# Side-chain changes in a nanobody against a Lacticaseibacillus acetyltransferase

The starting design is a 122-residue nanobody (VHH) modelled against a GNAT-family acetyltransferase from Lacticaseibacillus, where it lies across a patch of helix, strands and loops.

Target sequence: MLREAQFIDLGAIVHLYQQLTAEMATMAPETYRPLTSDNRQYFADYLQNDLARLFVTETAGTLSGFALVVLARTGDNAEFVPQHFAQLIDLYVIPAQRHQGLAKQLMDAVTAFAKSHDATFIQLNVLNANQTAQQVYAKAGFEPVSLILQKPLN

Starting nanobody: DVQLVESGGGLVQPGGSLRLSCAASGRTFSDYEMGWFRQAPGKEREFIGAINPSGDIAYYALSEKGRFTISRDNSKNTLYLQMNSLRPEDTAVYYCAARRGGLLLTGNADYWGQGTLVTVSS

Numbering is sequential along each chain and follows no antibody scheme. In the binder's CDR2, D56 and A58 make backbone-to-backbone hydrogen bonds with target G75 and R73, respectively. D56 also rests on target F80, I57 on target F85, and Y59 on target V70, L71 and A72. In CDR3, L103 sits against target Y46 and V70, and L105 against target Y46 and N49. The framework joins in, with F47 on target L51, Y60 on target R73, L62 on target D50 and L51, and T69 on target D76.

All structures and binding effects described here come from computation, not experiment. Mutations are in the binder, and each variant is built from and compared with the reference, the best design up to that point.

## G55S+L105F

In CDR2, G55 only grazes target G75, N77 and F80. In CDR3, L105 lies against target Y46 and N49, with a backbone hydrogen bond to the latter. The variant is predicted to bind more weakly, and the starting design remains the reference. No reliable pose emerges. Either larger side chain could crowd the interface, but their effects cannot be separated.

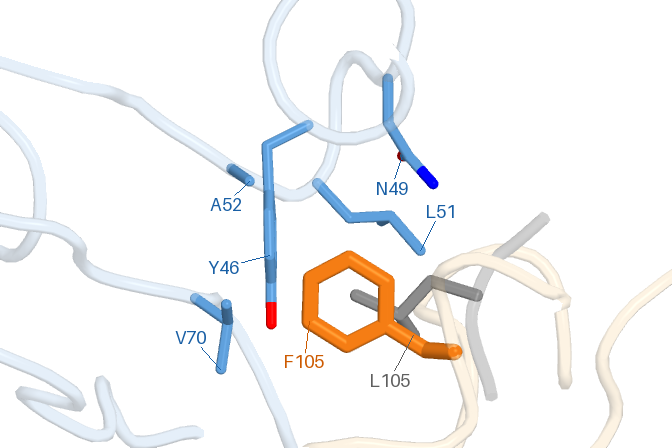
L105F, with the old side chain in gray, the new one in orange, and target Y46, N49, L51, A52 and V70 in blue. These views use one predicted model apiece and draw its polar contacts as dashes; only those that persist from model to model count as bonds in the text.

## D56W+G101R

D56 pairs its backbone with target G75 and touches target F80, while G101 in CDR3 has no steady partner. The result is a predicted gain, and the variant becomes the reference. W56 keeps both contacts, R101 finds no lasting one, and binder L103 adds a backbone hydrogen bond to target Y46. Replacing a flexible glycine may steady CDR3, although neither mutation can be credited alone.

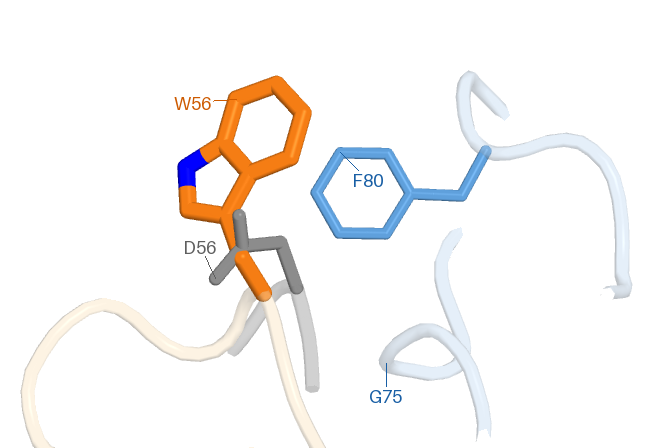
D56W beside target G75 and F80.

## R99N+L103G

Both positions are in CDR3. R99 brushes target Y42 and D45, while L103 contacts target Y46, V70 and I89 and has its backbone bond to Y46. A large predicted loss follows, and the variant, which has no dependable pose, is dropped. Glycine removes the side chain covering a hydrophobic patch, a plausible cause, though R99N may contribute.

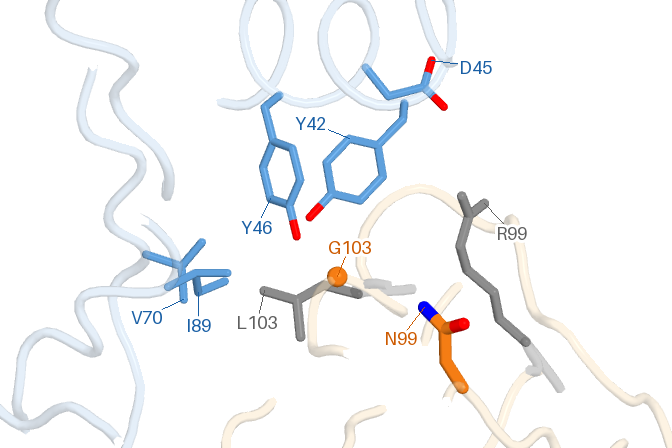
L103G and R99N with target Y42, D45, Y46, V70 and I89.

## I57T+A58L

In CDR2, I57 leans on target F85 and A58 pairs its backbone with target R73. Predicted binding is about the same, so the reference stays. T57 only skims target A72, R73 and F85, whereas L58 keeps the backbone bond and reaches target G75. Binder L103 loses its bond to target Y46, and binder N108 its packing on target D45. The added and lost contacts may roughly cancel.

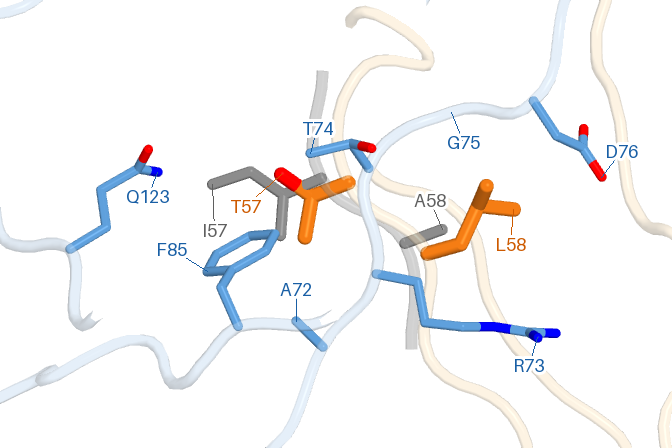
A58L and I57T among target residues including A72, R73, G75 and F85.

## W56N+L103P

W56 contacts target G75 and F80, and L103 covers target Y46, V70 and I89. This variant is predicted to bind far more weakly and is set aside. It cannot be placed with confidence. Proline restricts the backbone and has less reach than leucine, which may spoil the fit of CDR3, but the pair does not show which mutation is responsible.

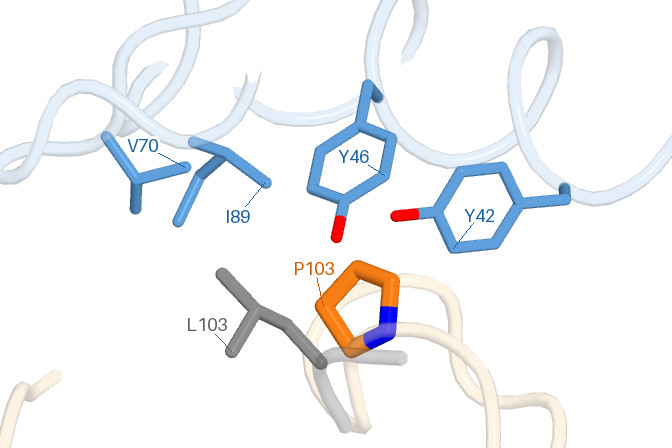
L103P laid onto the reference pose, with target Y42, Y46, V70 and I89.

## W56N

Here W56, bonded through its backbone to target G75 and resting on target F80, changes alone. The predicted loss is large, and W56 stays. No trustworthy pose is found. Asparagine is therefore enough to disrupt this reference without any change at binder position 103. The contacts do not explain why, since the similarly sized aspartate of the starting design makes the same ones as tryptophan.

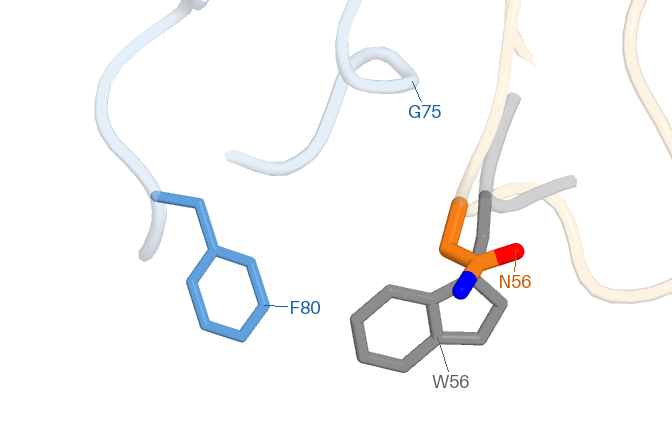
W56N next to target G75 and F80.

## W56S+L105E

W56 meets target G75 and F80, and L105 meets target Y46 and N49. Much weaker binding is predicted, with no settled pose, and the reference is unchanged. Glutamate would put a charge where leucine lies against an aromatic ring, close in sequence to the target's acidic D45 and D50. That may be costly, though W56S could also account for the loss.

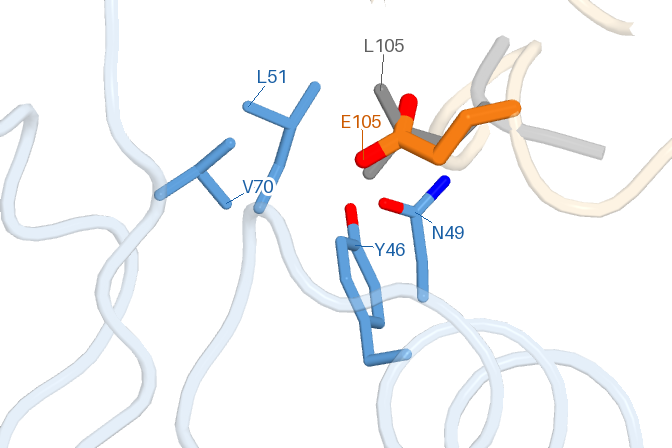
L105E overlaid on the reference pose, with target Y46, N49, L51 and V70.

## L105Y+N108R

L105 sits on target Y46 and N49, while N108, further along CDR3, touches and hydrogen-bonds to target D45. The pair brings a large predicted loss and is not kept. Without a reliable pose, the new contacts are unknown. A rigid tyrosine ring may fit poorly in the space leucine occupies, but this variant does not isolate it.

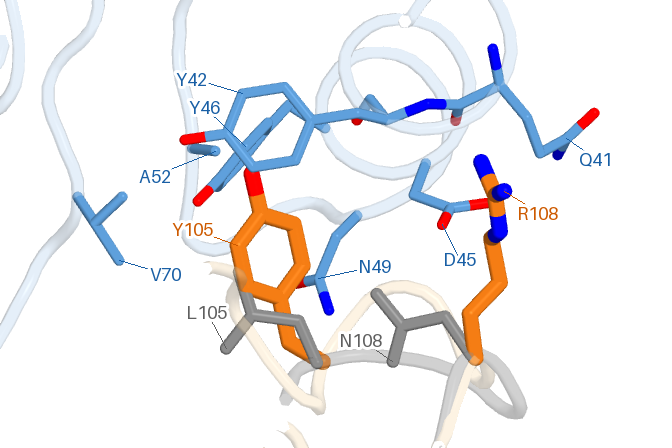
L105Y and N108R laid onto the reference pose, near target Q41, D45, Y46 and N49.

## T28S+L103I

T28 in CDR1 has no steady target contact. L103 lies on target Y46, V70 and I89, with a backbone bond to Y46. The variant is predicted to bind more tightly, and both mutations are carried forward. S28 remains unengaged, and I103 covers the same residues, though without the hydrogen bond in this model. Binder L62 gains target H117, while binder Y59 loses target L71. Isoleucine branches closer to the backbone and may seat the loop better, but a contribution from T28S cannot be excluded.

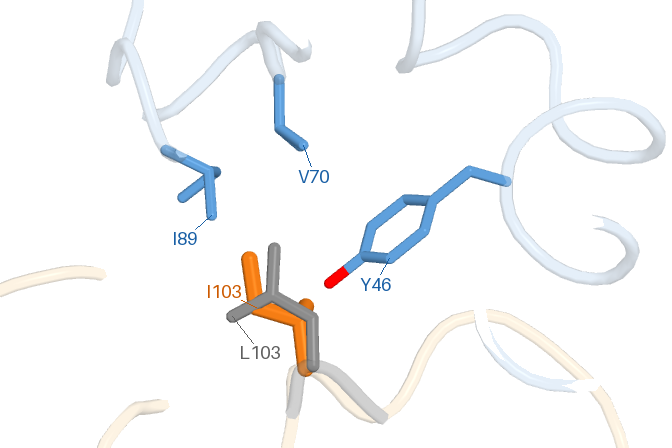
L103I against target Y46, V70 and I89.

## L105Y+T106L

L105 contacts target Y46 and N49, and its CDR3 neighbor T106 rests on target D45. Binding is predicted to be far weaker, so the reference stands. The pose is unresolved. Tyrosine at 105 has now accompanied a large loss with different partner mutations, which suggests a poor fit, although a nonpolar leucine beside the target's aspartate could also hurt.

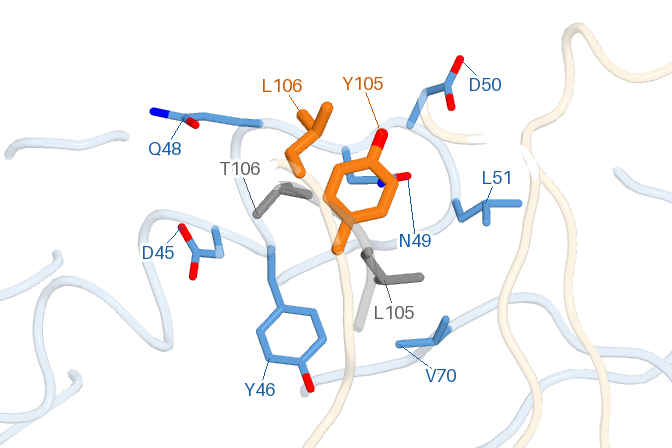
L105Y and T106L overlaid on the reference pose, near target D45, Y46, Q48 and N49.

## G107P

G107 lies in CDR3 and makes no lasting contact with the target. This single mutation gives a predicted gain and enters the reference. P107 has no steady contact either, but binder R99 now forms a salt bridge with target D45, and binder T106 hydrogen-bonds to the same residue. Binder I103 loses target I89. Proline probably limits the loop to shapes that turn its polar side chains toward D45.

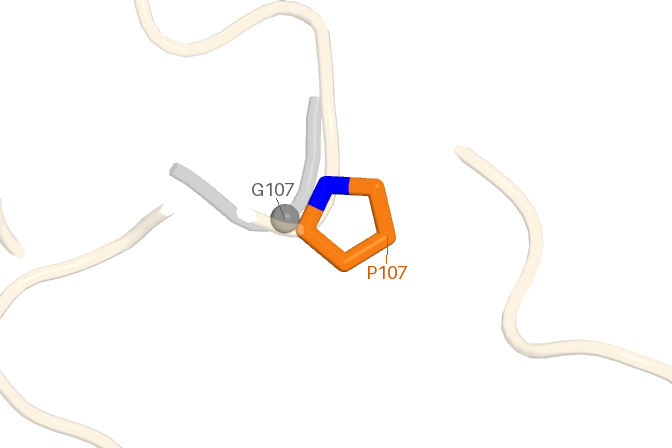
G107P, with no target residue close enough to be drawn.

## Y59I

Y59 in CDR2 lies across V70 and A72 on a target strand. The variant is predicted to bind far more weakly, and tyrosine is retained. No convincing pose remains. Isoleucine is hydrophobic but shorter and branched, so the strand surface probably needs the reach and flat face of the ring.

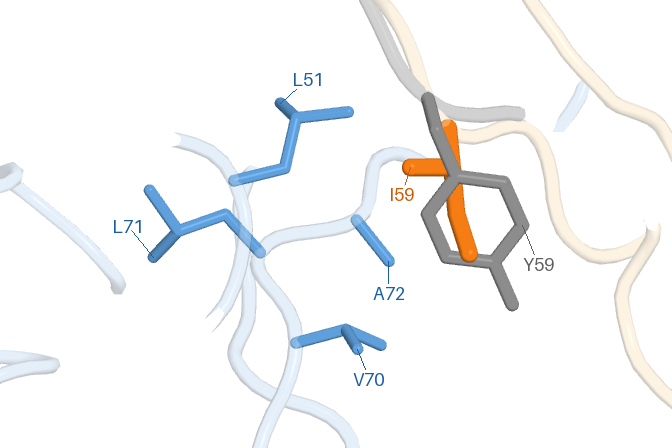
Y59I with target L51, V70, L71 and A72.

## I103M+T106H

In the current reference, I103 touches target Y46 and V70 and shows a backbone bond to Y46. T106 touches and hydrogen-bonds to target D45. The outcome is a large predicted loss, with no reliable pose, and neither mutation is kept. Longer, more flexible methionine may fit the patch less well, or bulkier histidine may disturb the bonding around D45.

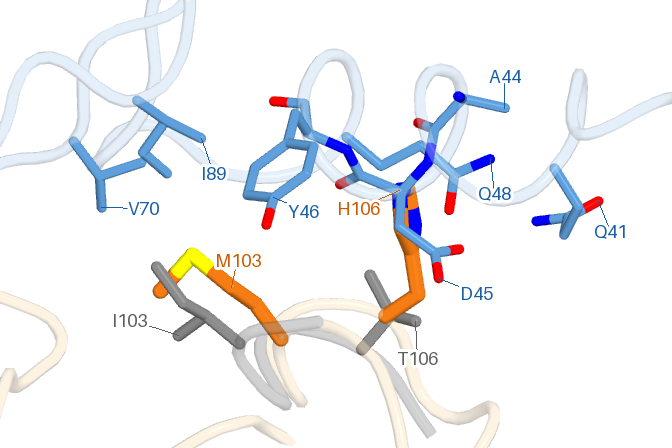
I103M and T106H laid onto the reference pose, near target D45, Y46, V70 and I89.

## W56D+R99K

W56 has its backbone bond to target G75 and its ring on target F80, while R99 forms the salt bridge with target D45. Tighter binding is predicted, and this variant becomes the reference. The restored D56 keeps the backbone bond but not the F80 contact, and K99 preserves the salt bridge. Packing on F80 thus appears dispensable here. These contacts do not explain the gain or show which mutation supplies it.

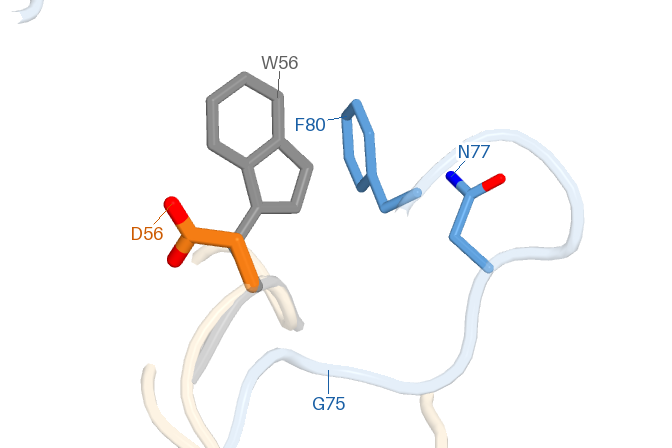
W56D near target G75, N77 and F80.

## R101G+N108R

In this reference, R101 hydrogen-bonds to target Y17 and lies against target Y42, and N108 hydrogen-bonds to target D45. Predicted binding is essentially unchanged, and the reference is kept. G101 has no steady contact, whereas R108 forms a salt bridge with D45 and touches target Q41. The new charge pair may make up for what is lost at 101.

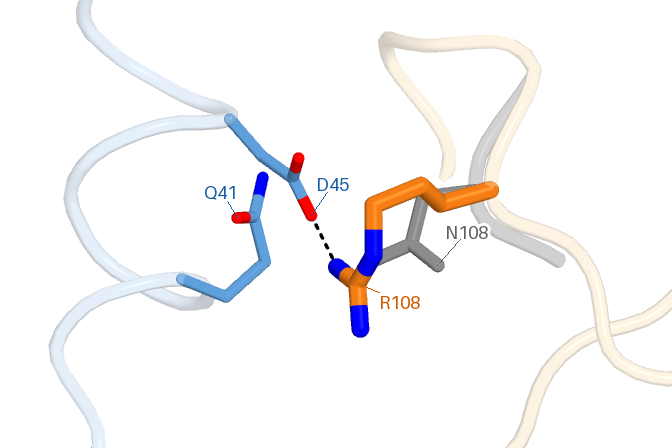
N108R with target Q41 and D45.

## I103F

I103, which sits on target Y46 and V70 and bonds to Y46 through the backbone, is the only residue changed. A large predicted loss results, so isoleucine stays. The variant has no dependable pose. Hydrophobicity alone is evidently not enough here, and the wide phenyl ring is probably too bulky for the space.

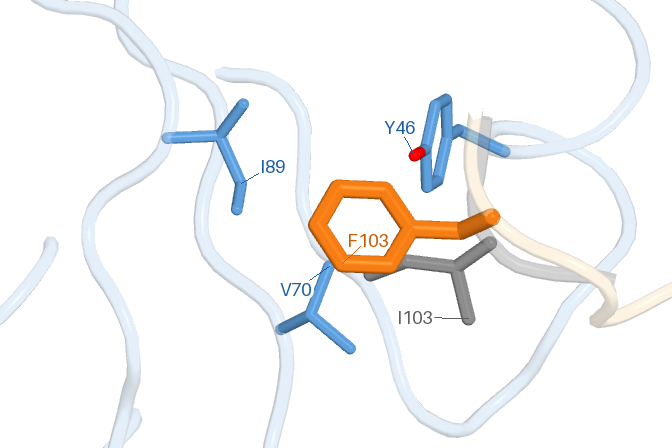
I103F beside target Y46, V70 and I89.

## R101D+I103P

R101 engages target Y17 and Y42, and I103 engages target Y46 and V70. The variant is predicted to bind more weakly and is not adopted. D101 has no steady partner. P103 rests on target Y42 and Y46, giving up V70 and the backbone bond, and binder K99 loses its salt bridge with target D45. A reshaped loop, an added negative charge near D45, or both could be responsible.

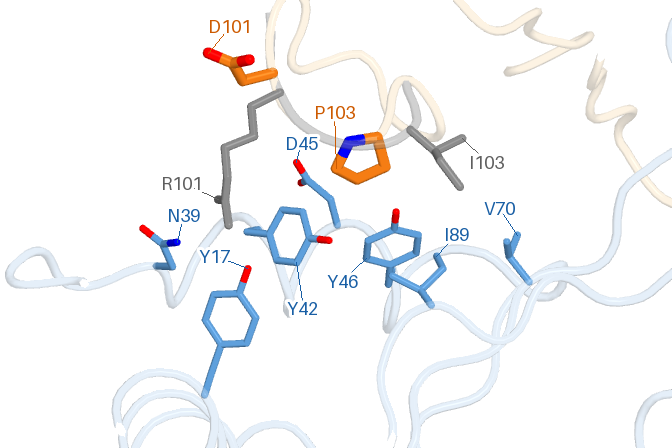
I103P and R101D among target residues including Y17, Y42, D45, Y46 and V70.

## D56Y+N108S

D56 pairs its backbone with target G75, and N108 hydrogen-bonds to target D45. The result is a predicted loss, leaving the reference in place. Both bonds survive and Y56 adds contact with target F80, but binder R101 no longer lies against target Y42. That change may matter, though the contacts give no clear explanation.

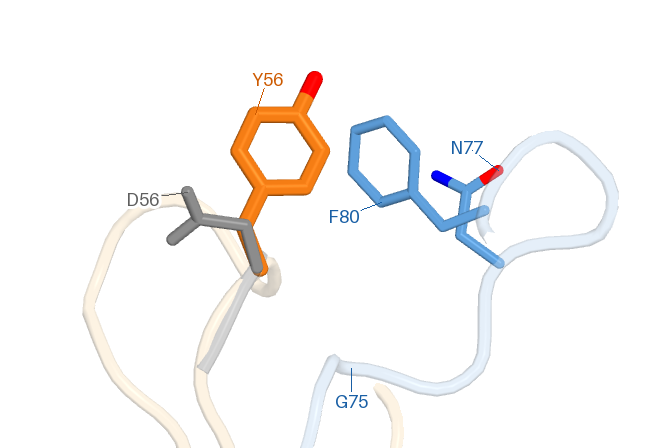
D56Y with target G75, N77 and F80.

## The final design and what the target favors

The best design is the reference established by W56D+R99K. It differs from the start by T28S+R99K+G101R+L103I+G107P, has a confidently modelled interface, and is predicted to bind far more tightly than the starting nanobody.

Final nanobody: DVQLVESGGGLVQPGGSLRLSCAASGRSFSDYEMGWFRQAPGKEREFIGAINPSGDIAYYALSEKGRFTISRDNSKNTLYLQMNSLRPEDTAVYYCAAKRRGILLTPNADYWGQGTLVTVSS

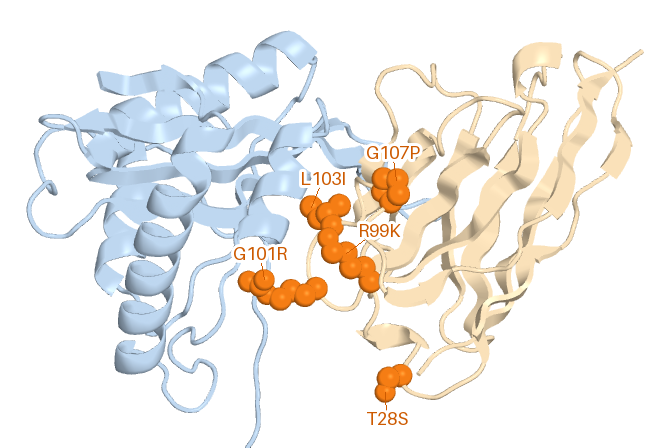
The whole final complex, with the target in pale blue, the binder in pale orange, and the side chains that differ from the start as orange spheres.

The predictions favor a CDR2 that pairs the backbones of positions 56 and 58 with target G75 and R73 and lays a tyrosine at 59 over target V70 and A72. Binder I57 and framework residues F47, Y60, L62 and T69 extend this surface, though the framework positions are untested. Position 56 follows no simple rule: aspartate and tryptophan each appear in a predicted gain, while asparagine in place of tryptophan gives a large predicted loss.

In CDR3, the predictions favor medium-sized, branched aliphatic side chains around target Y46, with isoleucine or leucine at 103 and leucine at 105. Target D45 is best met by a positive charge at binder position 99 and hydrogen-bonding side chains at 106 and 108, apparently helped by proline at 107. Arginine at 101 reaches target Y17 and Y42, although glycine there is tolerated alongside arginine at 108.

The clearest substitutions to avoid, each predicted to be damaging on its own, are asparagine at 56, isoleucine at 59 and phenylalanine at 103. With less certainty, because they come only in pairs, the predictions also disfavor glycine, proline or methionine at 103, aromatic or acidic residues at 105, bulky residues at 106, and aspartate at 101.